Biochemist: The target is an ACT domain-containing protein from a freshwater metagenome, possibly just one domain of it: MRSIGEAKTSYYLNLKVSDESGVLAAISNEFAKHDVSIQAVRQDGEGDAASLIIRTHEAPESRLRATVEALESMTAVREVLGVMRVEGAGA

The starting binder is a nanobody of 119 residues: QVQLVESGGGLVQPGGSLRLSCAASGSVGSISLAGWYRQAPGEQRESVASMDSSGSTDYADSVKGRFTISRDNAKNTVALQMNSLKPEDTAVYYCHAFIRRGGEIYEYWGQGTQVTVSS

Modelled complex:
């Protein structure tokens, strides 16, 4: 019997960010504080509608949730546009 | 396949200096952001210094004026000059980089190198 709370998962995040240098560094630092590794980042959109699409490696869901909450309070992150759970071994 | 390899750690007395170096092996992409993190036992990993592709730097308040991050584009390396070291700088130091490959930016971490500042 498997509990979802015991399984690691990964997130796919869509973040609307400020158009300034240092945004990636600030976001990366927040992930590192929660011991959540980023797999890849892609910039989506142009101009003042740009966003960052972040895929994480697998991590306990509690750390992923804490990371998202911290991102929501960052000045560099204008809005968390979307969060999608991507099941690793359980999908 | 990209690997980050750190060197230059060790034991040093308070007030001393160390220079950490990090080389990206196997990389054919461009470094978007590179830097150093550290972690002492029982503490969260913290950013120490970073440099983006424009050369803009950022430092933790606790190391400003003492540490300097630099990049050697010819060798594809990132270095951290650490001066006026204090016992509270004792930690494992990790090289960190985002490397652009194609349309995406990938995150890499080194294995870490121990820095110990002890009288």
């Amino acid at each position: 019997m498997r509990s979802i709370g015991e399984a690691k998962t990964s997130y796919y995040l869509n973040l609307k960010v400020s158009d300034e240098s240092g945004v990636l560094a600030a976001i990366s630092n927040e992930f590192a504080k929660h011991d959540v590794s980023i797999q890849a980042v892609r910039q989506d959109g142009e101009g003042d509608a740009a966003s960052l699409i972040i895929r994480t490696h697998e991590a306990p869901e509690s750390r992923l949730r804490a990371t998202v909450e911290a991102l929501e309070s960052m000045t560099a992150v204008r809005e968390v546009l979307g969060v999608m759970r991507v099941e690793g071994a359980g999908a | 396949q990209v690997q980050l390899v750190e060197s230059g750690g060790g034991l040093v007395q308070p007030g001393g200096s160390l220079r950490l170096s990090c080389a990206a092996s196997g990389s054919v992409g461009s470094i978007s952001l590179a830097g150093w993190y550290r972690q002492a036992p029982g503490e969260q990993r913290e950013s120490v210094a970073s440099m983006d592709s424009s050369g803009s730097t950022d430092y933790a308040d606790s190391v400003k004026g003492r540490f300097t991050i630099s990049r050697d584009n010819a060798k594809n390396t990132v270095a951290l000059q650490m001066n006026s070291l204090k016992p509270e700088d004792t930690a494992v130091y990790y090289c960190h980089a985002f490397i652009r490959r194609g349309g995406e930016i990938y995150e890499y971490w080194g294995q870490g190198t121990q820095v110990t500042v002890s009288s």

How does it sit?

Structural biologist: Every structure and binding outcome here is computed, not measured. Numbering runs sequentially along each chain, with no antibody scheme.

The binder's CDR3 lies along a target strand running from Gln39 to Gln43, with a backbone hydrogen bond from binder Ile105 to target Val41 and a salt bridge from binder Glu104 to target Arg55. Binder Leu33, Tyr37, Gln44, His96 and Phe98 meet a target helix spanning Leu24 to Lys33. This design is our first reference, and any design predicted to bind better takes over that role.

Biochemist: Binder Asp58, in CDR2, has no steady contact with the target. Is the replacement D58N worth pursuing?

Structural biologist: No, it is predicted to bind far worse, and no reliable pose emerges. The change removes a negative charge while keeping the shape, but the contacts don't explain why that matters.

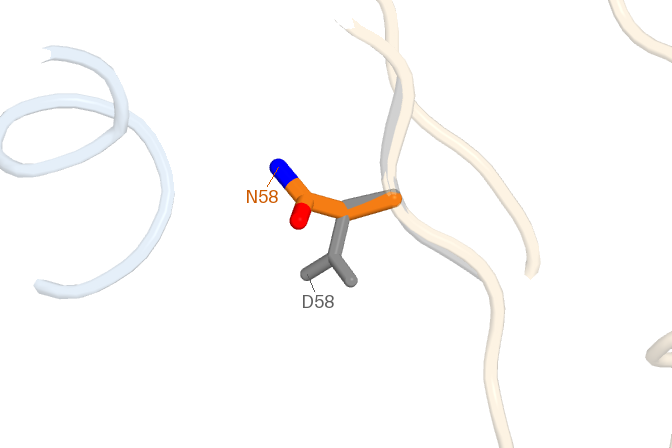
D58N laid onto the reference pose, with the old side chain gray and the new one orange; target residues are blue in these close-ups, though none is near enough here. Each close-up shows one of several predicted models, with close polar atoms joined by dashes; the description keeps to bonds found in a majority of the models.

Biochemist: Binder Ile105, in CDR3, rests against target Val41 and pairs with its backbone. Does I105H make binding better?

Structural biologist: Yes, predicted binding goes up, so this becomes the reference. His105 keeps the backbone bond but loses the side-chain packing. Binder Phe98 now touches target Val41, and binder Glu107 gains a backbone bond with target Gln39, so the benefit may come from the loop settling better along the strand.

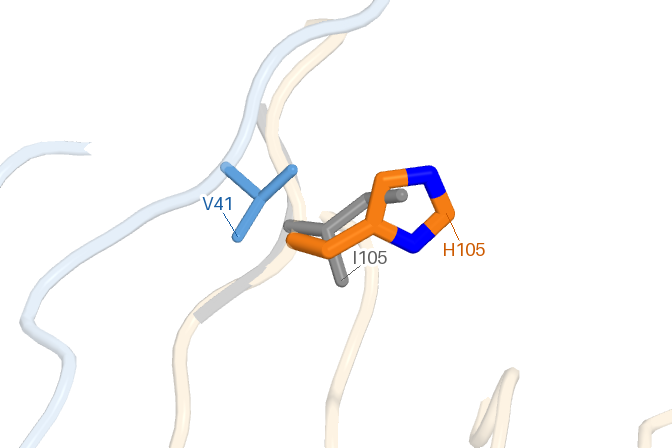
I105H beside target Val41.

Biochemist: Next door, binder Tyr106 lies against target Ala40. Were the binder to carry Y106G, how would it fare?

Structural biologist: Likely far worse than the reference; the model cannot place it with confidence. Glycine leaves nothing to cover that alanine and probably loosens a stretch that has to pair with the target's strand.

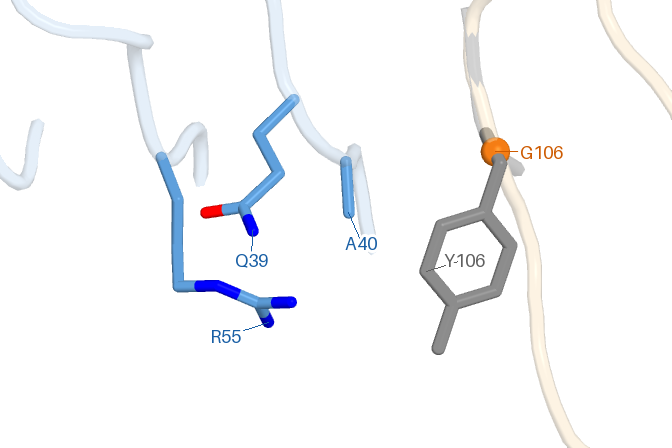
Y106G laid onto the reference pose, near target Gln39, Ala40 and Arg55.

Biochemist: Binder His105 holds the backbone bond to target Val41. True or false: H105L would boost affinity.

Structural biologist: False; predicted affinity falls sharply, with no dependable pose. Isoleucine gives a bound model here, so hydrophobicity alone can't be the trouble. Leucine's particular branching may fit poorly, but no contacts are available to confirm that.

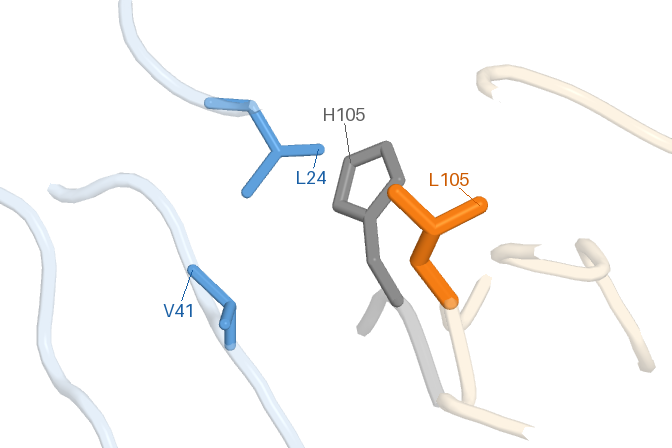
H105L laid onto the reference pose, near target Leu24 and Val41.

Biochemist: Binder Glu107 touches target Ile38, hydrogen-bonds to its backbone, and pairs main chains with target Gln39. How would you characterise E107V?

Structural biologist: Strongly unfavourable: predicted binding suffers and the pose becomes uncertain. Valine is short and has no polar tip, so presumably it cannot supply the bond to the target's Ile38 backbone.

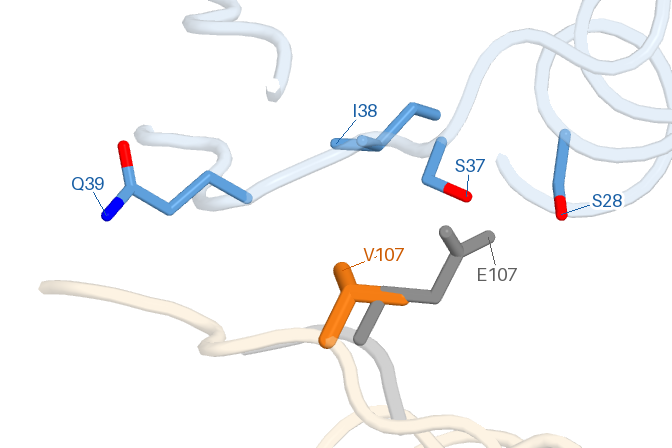
E107V with target Ser28, Ser37, Ile38 and Gln39.

Biochemist: Take the same glutamate, with its bonds to target Ile38 and Gln39. E107Q: keep or toss?

Structural biologist: Keep; predicted binding improves, and the reference now carries His105 and Gln107. Glutamine preserves all those contacts, while binder Tyr37 recovers its starting hydrogen bond to the backbone of target Asn29. An amide has the same reach without the charge and can donate as well as accept hydrogen bonds, which probably suits a backbone partner.

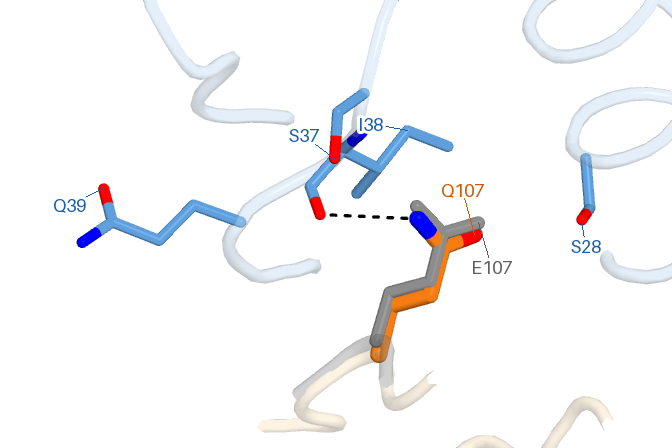
E107Q with target Ser28, Ser37, Ile38 and Gln39.

Biochemist: Binder Gln107 now makes those contacts with target Ile38 and Gln39. Is Q107N worth pursuing?

Structural biologist: No, it is expected to bind far worse, and no convincing pose is found. Asparagine offers the same amide on a chain one carbon shorter, which suggests that reach matters as much as polarity.

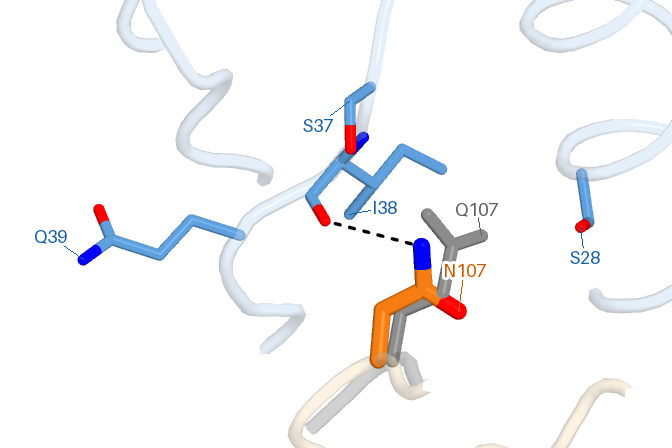
Q107N with target Ser28, Ser37, Ile38 and Gln39.

Biochemist: In CDR1, binder Leu33 nestles against Leu24 and Ala25 of the target helix. Does L33A help binding?

Structural biologist: No, predicted binding is far worse, without a trustworthy pose. A lone methyl group probably leaves that hydrophobic patch uncovered.

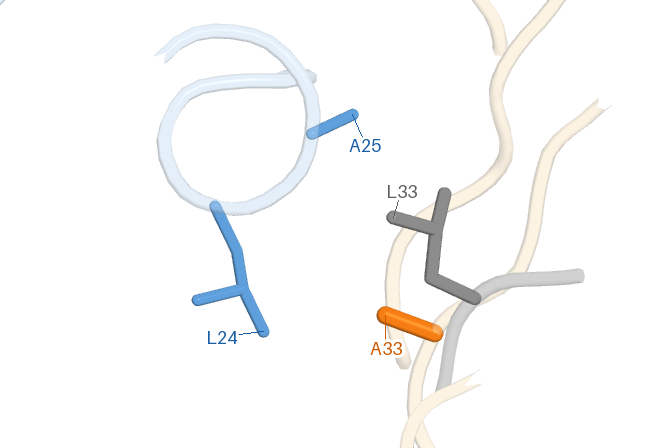
L33A facing target Leu24 and Ala25.

Biochemist: Binder Glu104 lies along target Arg42 and forms the salt bridge with target Arg55. How would a design with E104Y fare?

Structural biologist: Likely far worse than the reference. Tyrosine still leans on Arg42, and binder His105 picks up target Gln43, but the salt bridge is gone. Extra packing apparently cannot stand in for a negative charge beside these arginines.

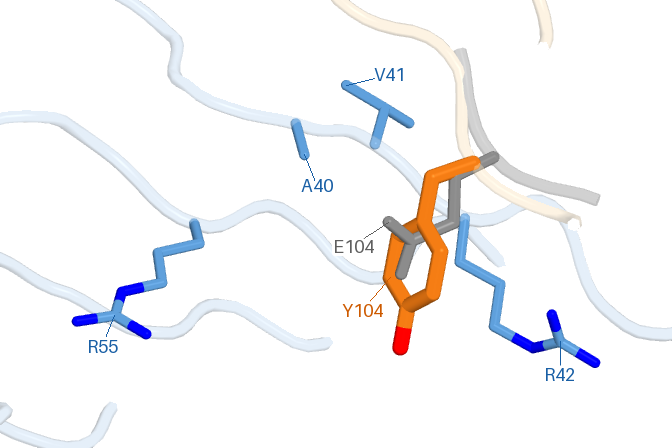
E104Y with target Ala40, Val41, Arg42 and Arg55.

Biochemist: Back to binder Leu33, on target Leu24 and Ala25. True or false: L33I would raise affinity.

Structural biologist: False; computed affinity drops a long way. Isoleucine touches both of the same residues, so the contacts don't account for it. Branching closer to the backbone may spoil the finer fit.

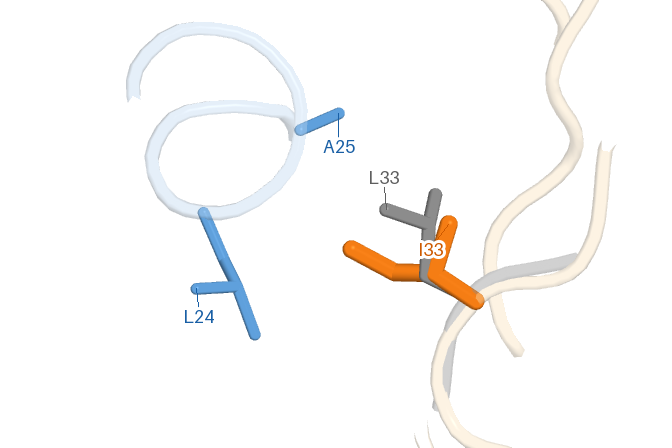
L33I facing target Leu24 and Ala25.

Biochemist: Binder His96 starts out hydrogen-bonded to target Ser28, but in the current reference only grazes it. What is the effect of H96N?

Structural biologist: Neutral: predicted binding is about the same, and the reference stays. Asn96 has no steady target contact, and binder Phe98 slips off target Val41. Neither contact seems essential in this design.

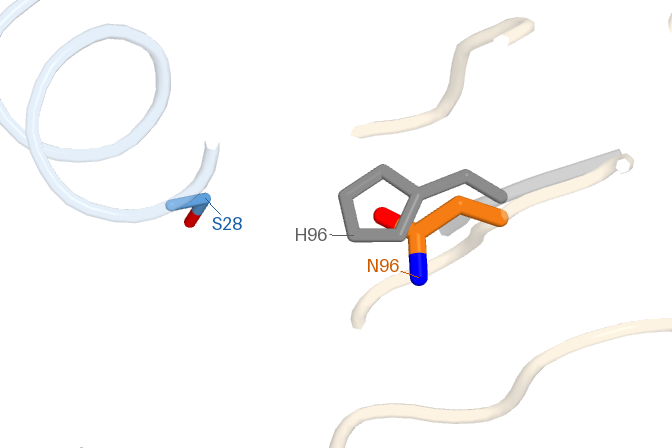
H96N near target Ser28.

Biochemist: Binder Tyr106 still covers target Ala40. Y106N: keep or toss?

Structural biologist: Toss; predicted binding worsens greatly. Asparagine only brushes target Gln39 and Ala40. Binder Tyr37 gains a bond to the backbone of target Ser28, but binder Glu104 loses its salt bridge with target Arg55. The ring may therefore both cover the strand and help position that nearby acid.

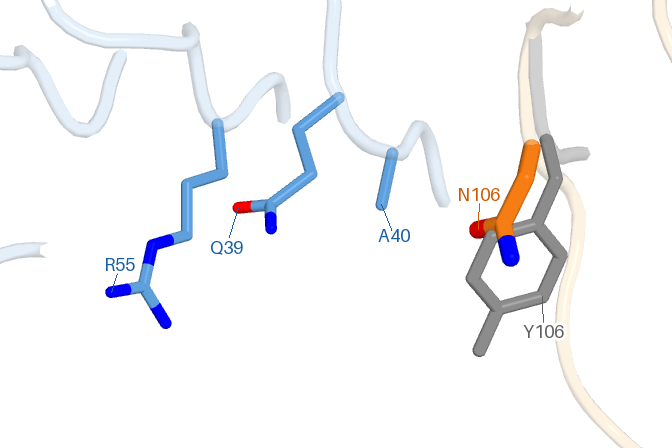
Y106N with target Gln39, Ala40 and Arg55.

Biochemist: Binder Ser50, in CDR2, makes only glancing contact with target Ala25. Is S50D worth pursuing?

Structural biologist: No, it is predicted to bind far worse. Asp50 does form salt bridges with target Arg42 and Arg55, but in a shifted pose where binder Gln107 loses its bond to the backbone of target Ile38. The new charge pairs seem to come at the expense of the original fit.

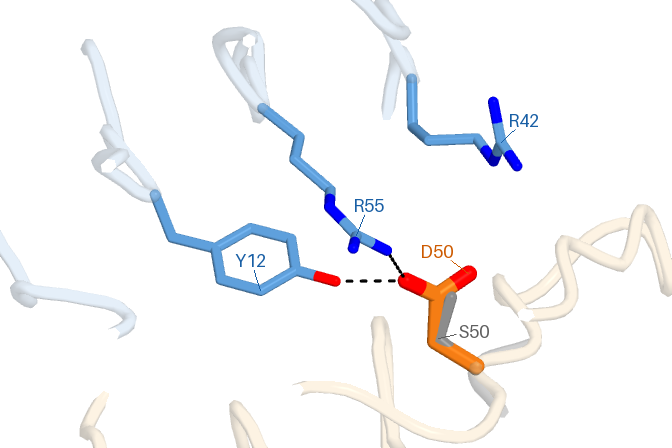
S50D with target Tyr12, Arg42 and Arg55, the old binder laid onto the new pose.

Biochemist: Consider binder Leu33 again, against target Leu24 and Ala25. Does L33M improve binding?

Structural biologist: No, the prediction is far worse. Methionine keeps Ala25 but loses Leu24, and binder Gln44 drops its bond to the backbone of target Lys33. Taken with alanine and isoleucine, this suggests the helix needs leucine's shape rather than just any hydrophobic group.

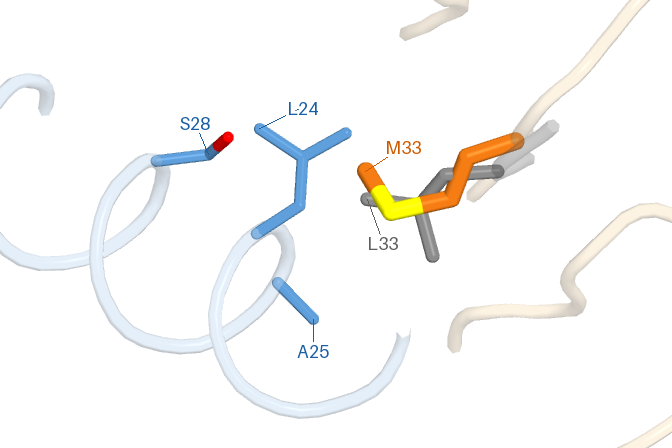
L33M with target Leu24, Ala25 and Ser28.

Biochemist: Binder Glu104 contacts target Arg42 and pairs with target Arg55. Were it to become E104Q, how would the design fare?

Structural biologist: Likely far worse than the reference. Glutamine keeps the packing on Arg42 but cannot make the salt bridge. Since the size hardly changes, this points to charge more directly than tyrosine does. The same replacement is favoured at binder position 107, where the partner is backbone instead of arginine.

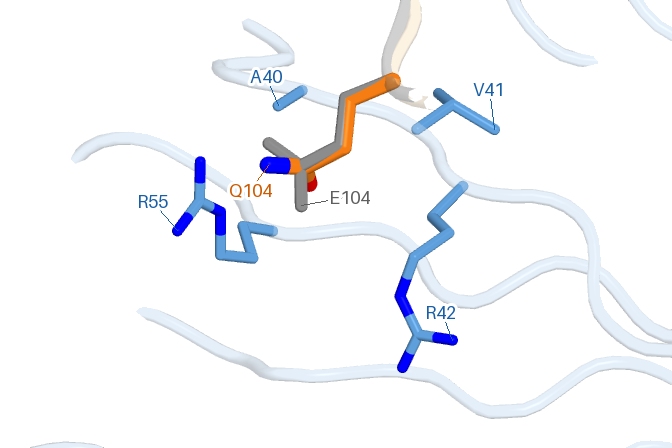
E104Q with target Ala40, Val41, Arg42 and Arg55.

Biochemist: Returning to binder Tyr106 on target Ala40, true or false: Y106F would boost affinity.

Structural biologist: False; predicted affinity stays about level, so we retain tyrosine. Phenylalanine covers Ala40 too, implying that the ring does the work and the hydroxyl adds little.

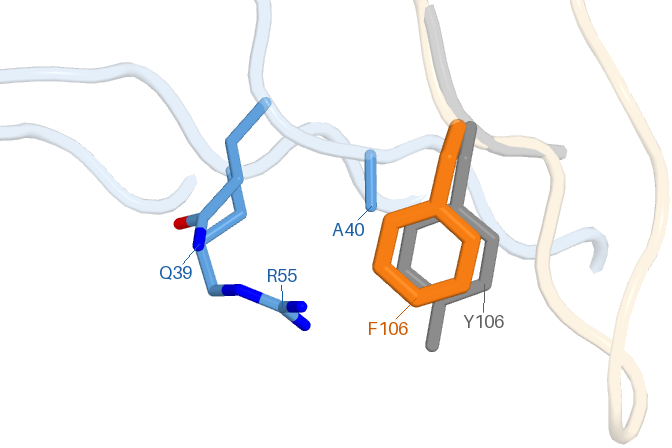
Y106F with target Gln39, Ala40 and Arg55.

Biochemist: Binder Ser32, in CDR1, just skims target Leu24. How would you describe the effect of S32A?

Structural biologist: Neutral: computed binding is essentially unaltered, and serine stays. Alanine makes no lasting target contact, consistent with a position at the rim of the interface.

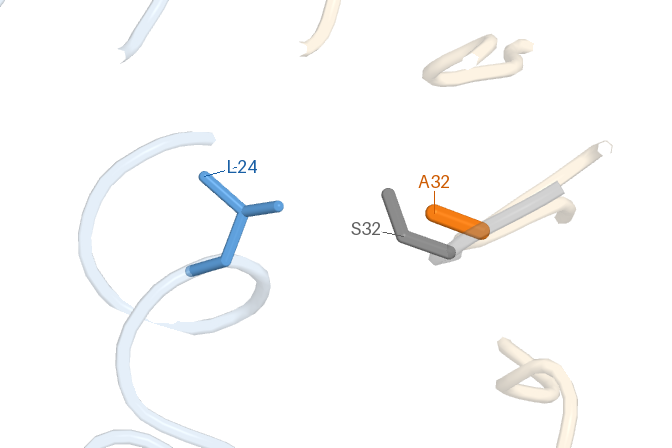
S32A near target Leu24.

Biochemist: And Y106K, in place of the binder ring that rests on target Ala40: keep or toss?

Structural biologist: Toss; predicted binding worsens, though less than with glycine or asparagine. Lysine hardly reaches target Gln39 and Ala40. Its long carbon chain may partly substitute for the ring, but it offers no flat face and brings a positive charge near target Arg55.

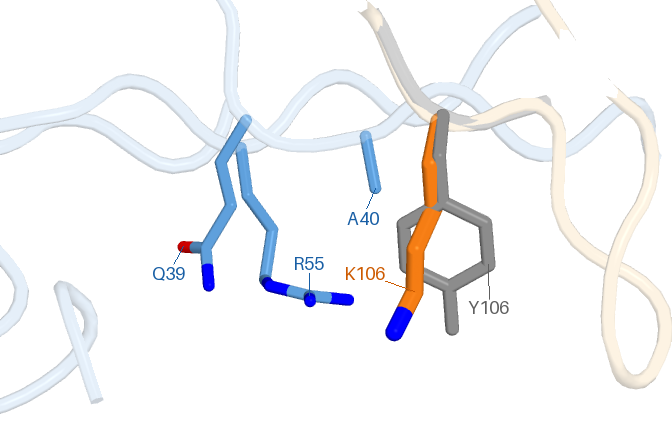
Y106K with target Gln39, Ala40 and Arg55.

Biochemist: Binder His105 contributes its backbone bond to target Val41. Is H105M worth pursuing?

Structural biologist: Yes, it is predicted to bind better and becomes the reference. Methionine keeps that bond and adds packing against target Leu24, Val41 and Gln43, linking helix and strand. A flexible, unbranched chain may fit where leucine does not, although leucine was assessed before Gln107 was present.

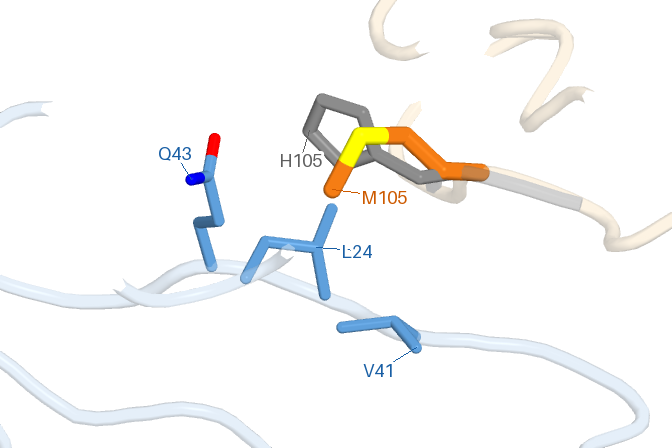
H105M with target Leu24, Val41 and Gln43.

Biochemist: Which design comes out best overall?

Structural biologist: The one carrying I105M, reached by way of histidine, and E107Q. It has a confidently modelled interface and is predicted to bind far better than the start: QVQLVESGGGLVQPGGSLRLSCAASGSVGSISLAGWYRQAPGEQRESVASMDSSGSTDYADSVKGRFTISRDNAKNTVALQMNSLKPEDTAVYYCHAFIRRGGEMYQYWGQGTQVTVSS

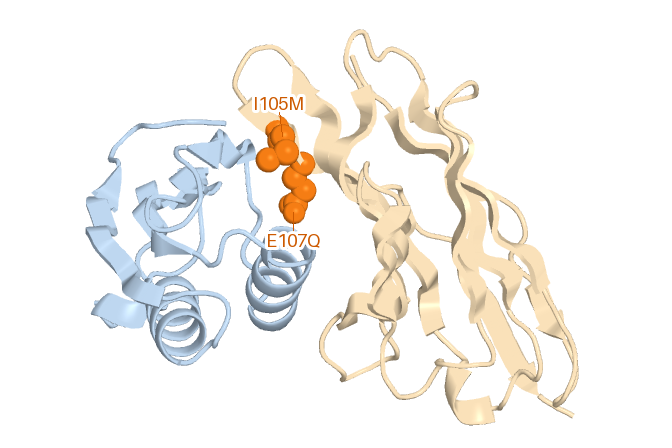
The final complex, with the target pale blue, the binder pale orange and the side chains that differ from the start as orange spheres.

Biochemist: So what does this target want from a binder?

Structural biologist: The predictions favour a CDR3 that pairs its backbone with target Gln39 and Val41. Along that stretch of the binder, they favour a negative charge at 104 for target Arg55, flexible methionine at 105, an aromatic ring at 106 over target Ala40, and glutamine at 107, long enough to reach the backbone of target Ile38. Against the target helix, they favour leucine at binder position 33.

Binder Phe98 adds hydrophobic packing in the final model, and binder Tyr37, Gln44, Ser47, Ser56 and Arg100 add hydrogen bonds, but none of these is tested by replacement. Binder positions 32 and 96 each tolerate the one change tried.

The predictions argue against neutralising binder Glu104 or Asp58, shortening 107, removing the ring at 106, placing leucine at 105, reshaping Leu33, or adding an acid at 50, whose new salt bridges come with a displaced pose.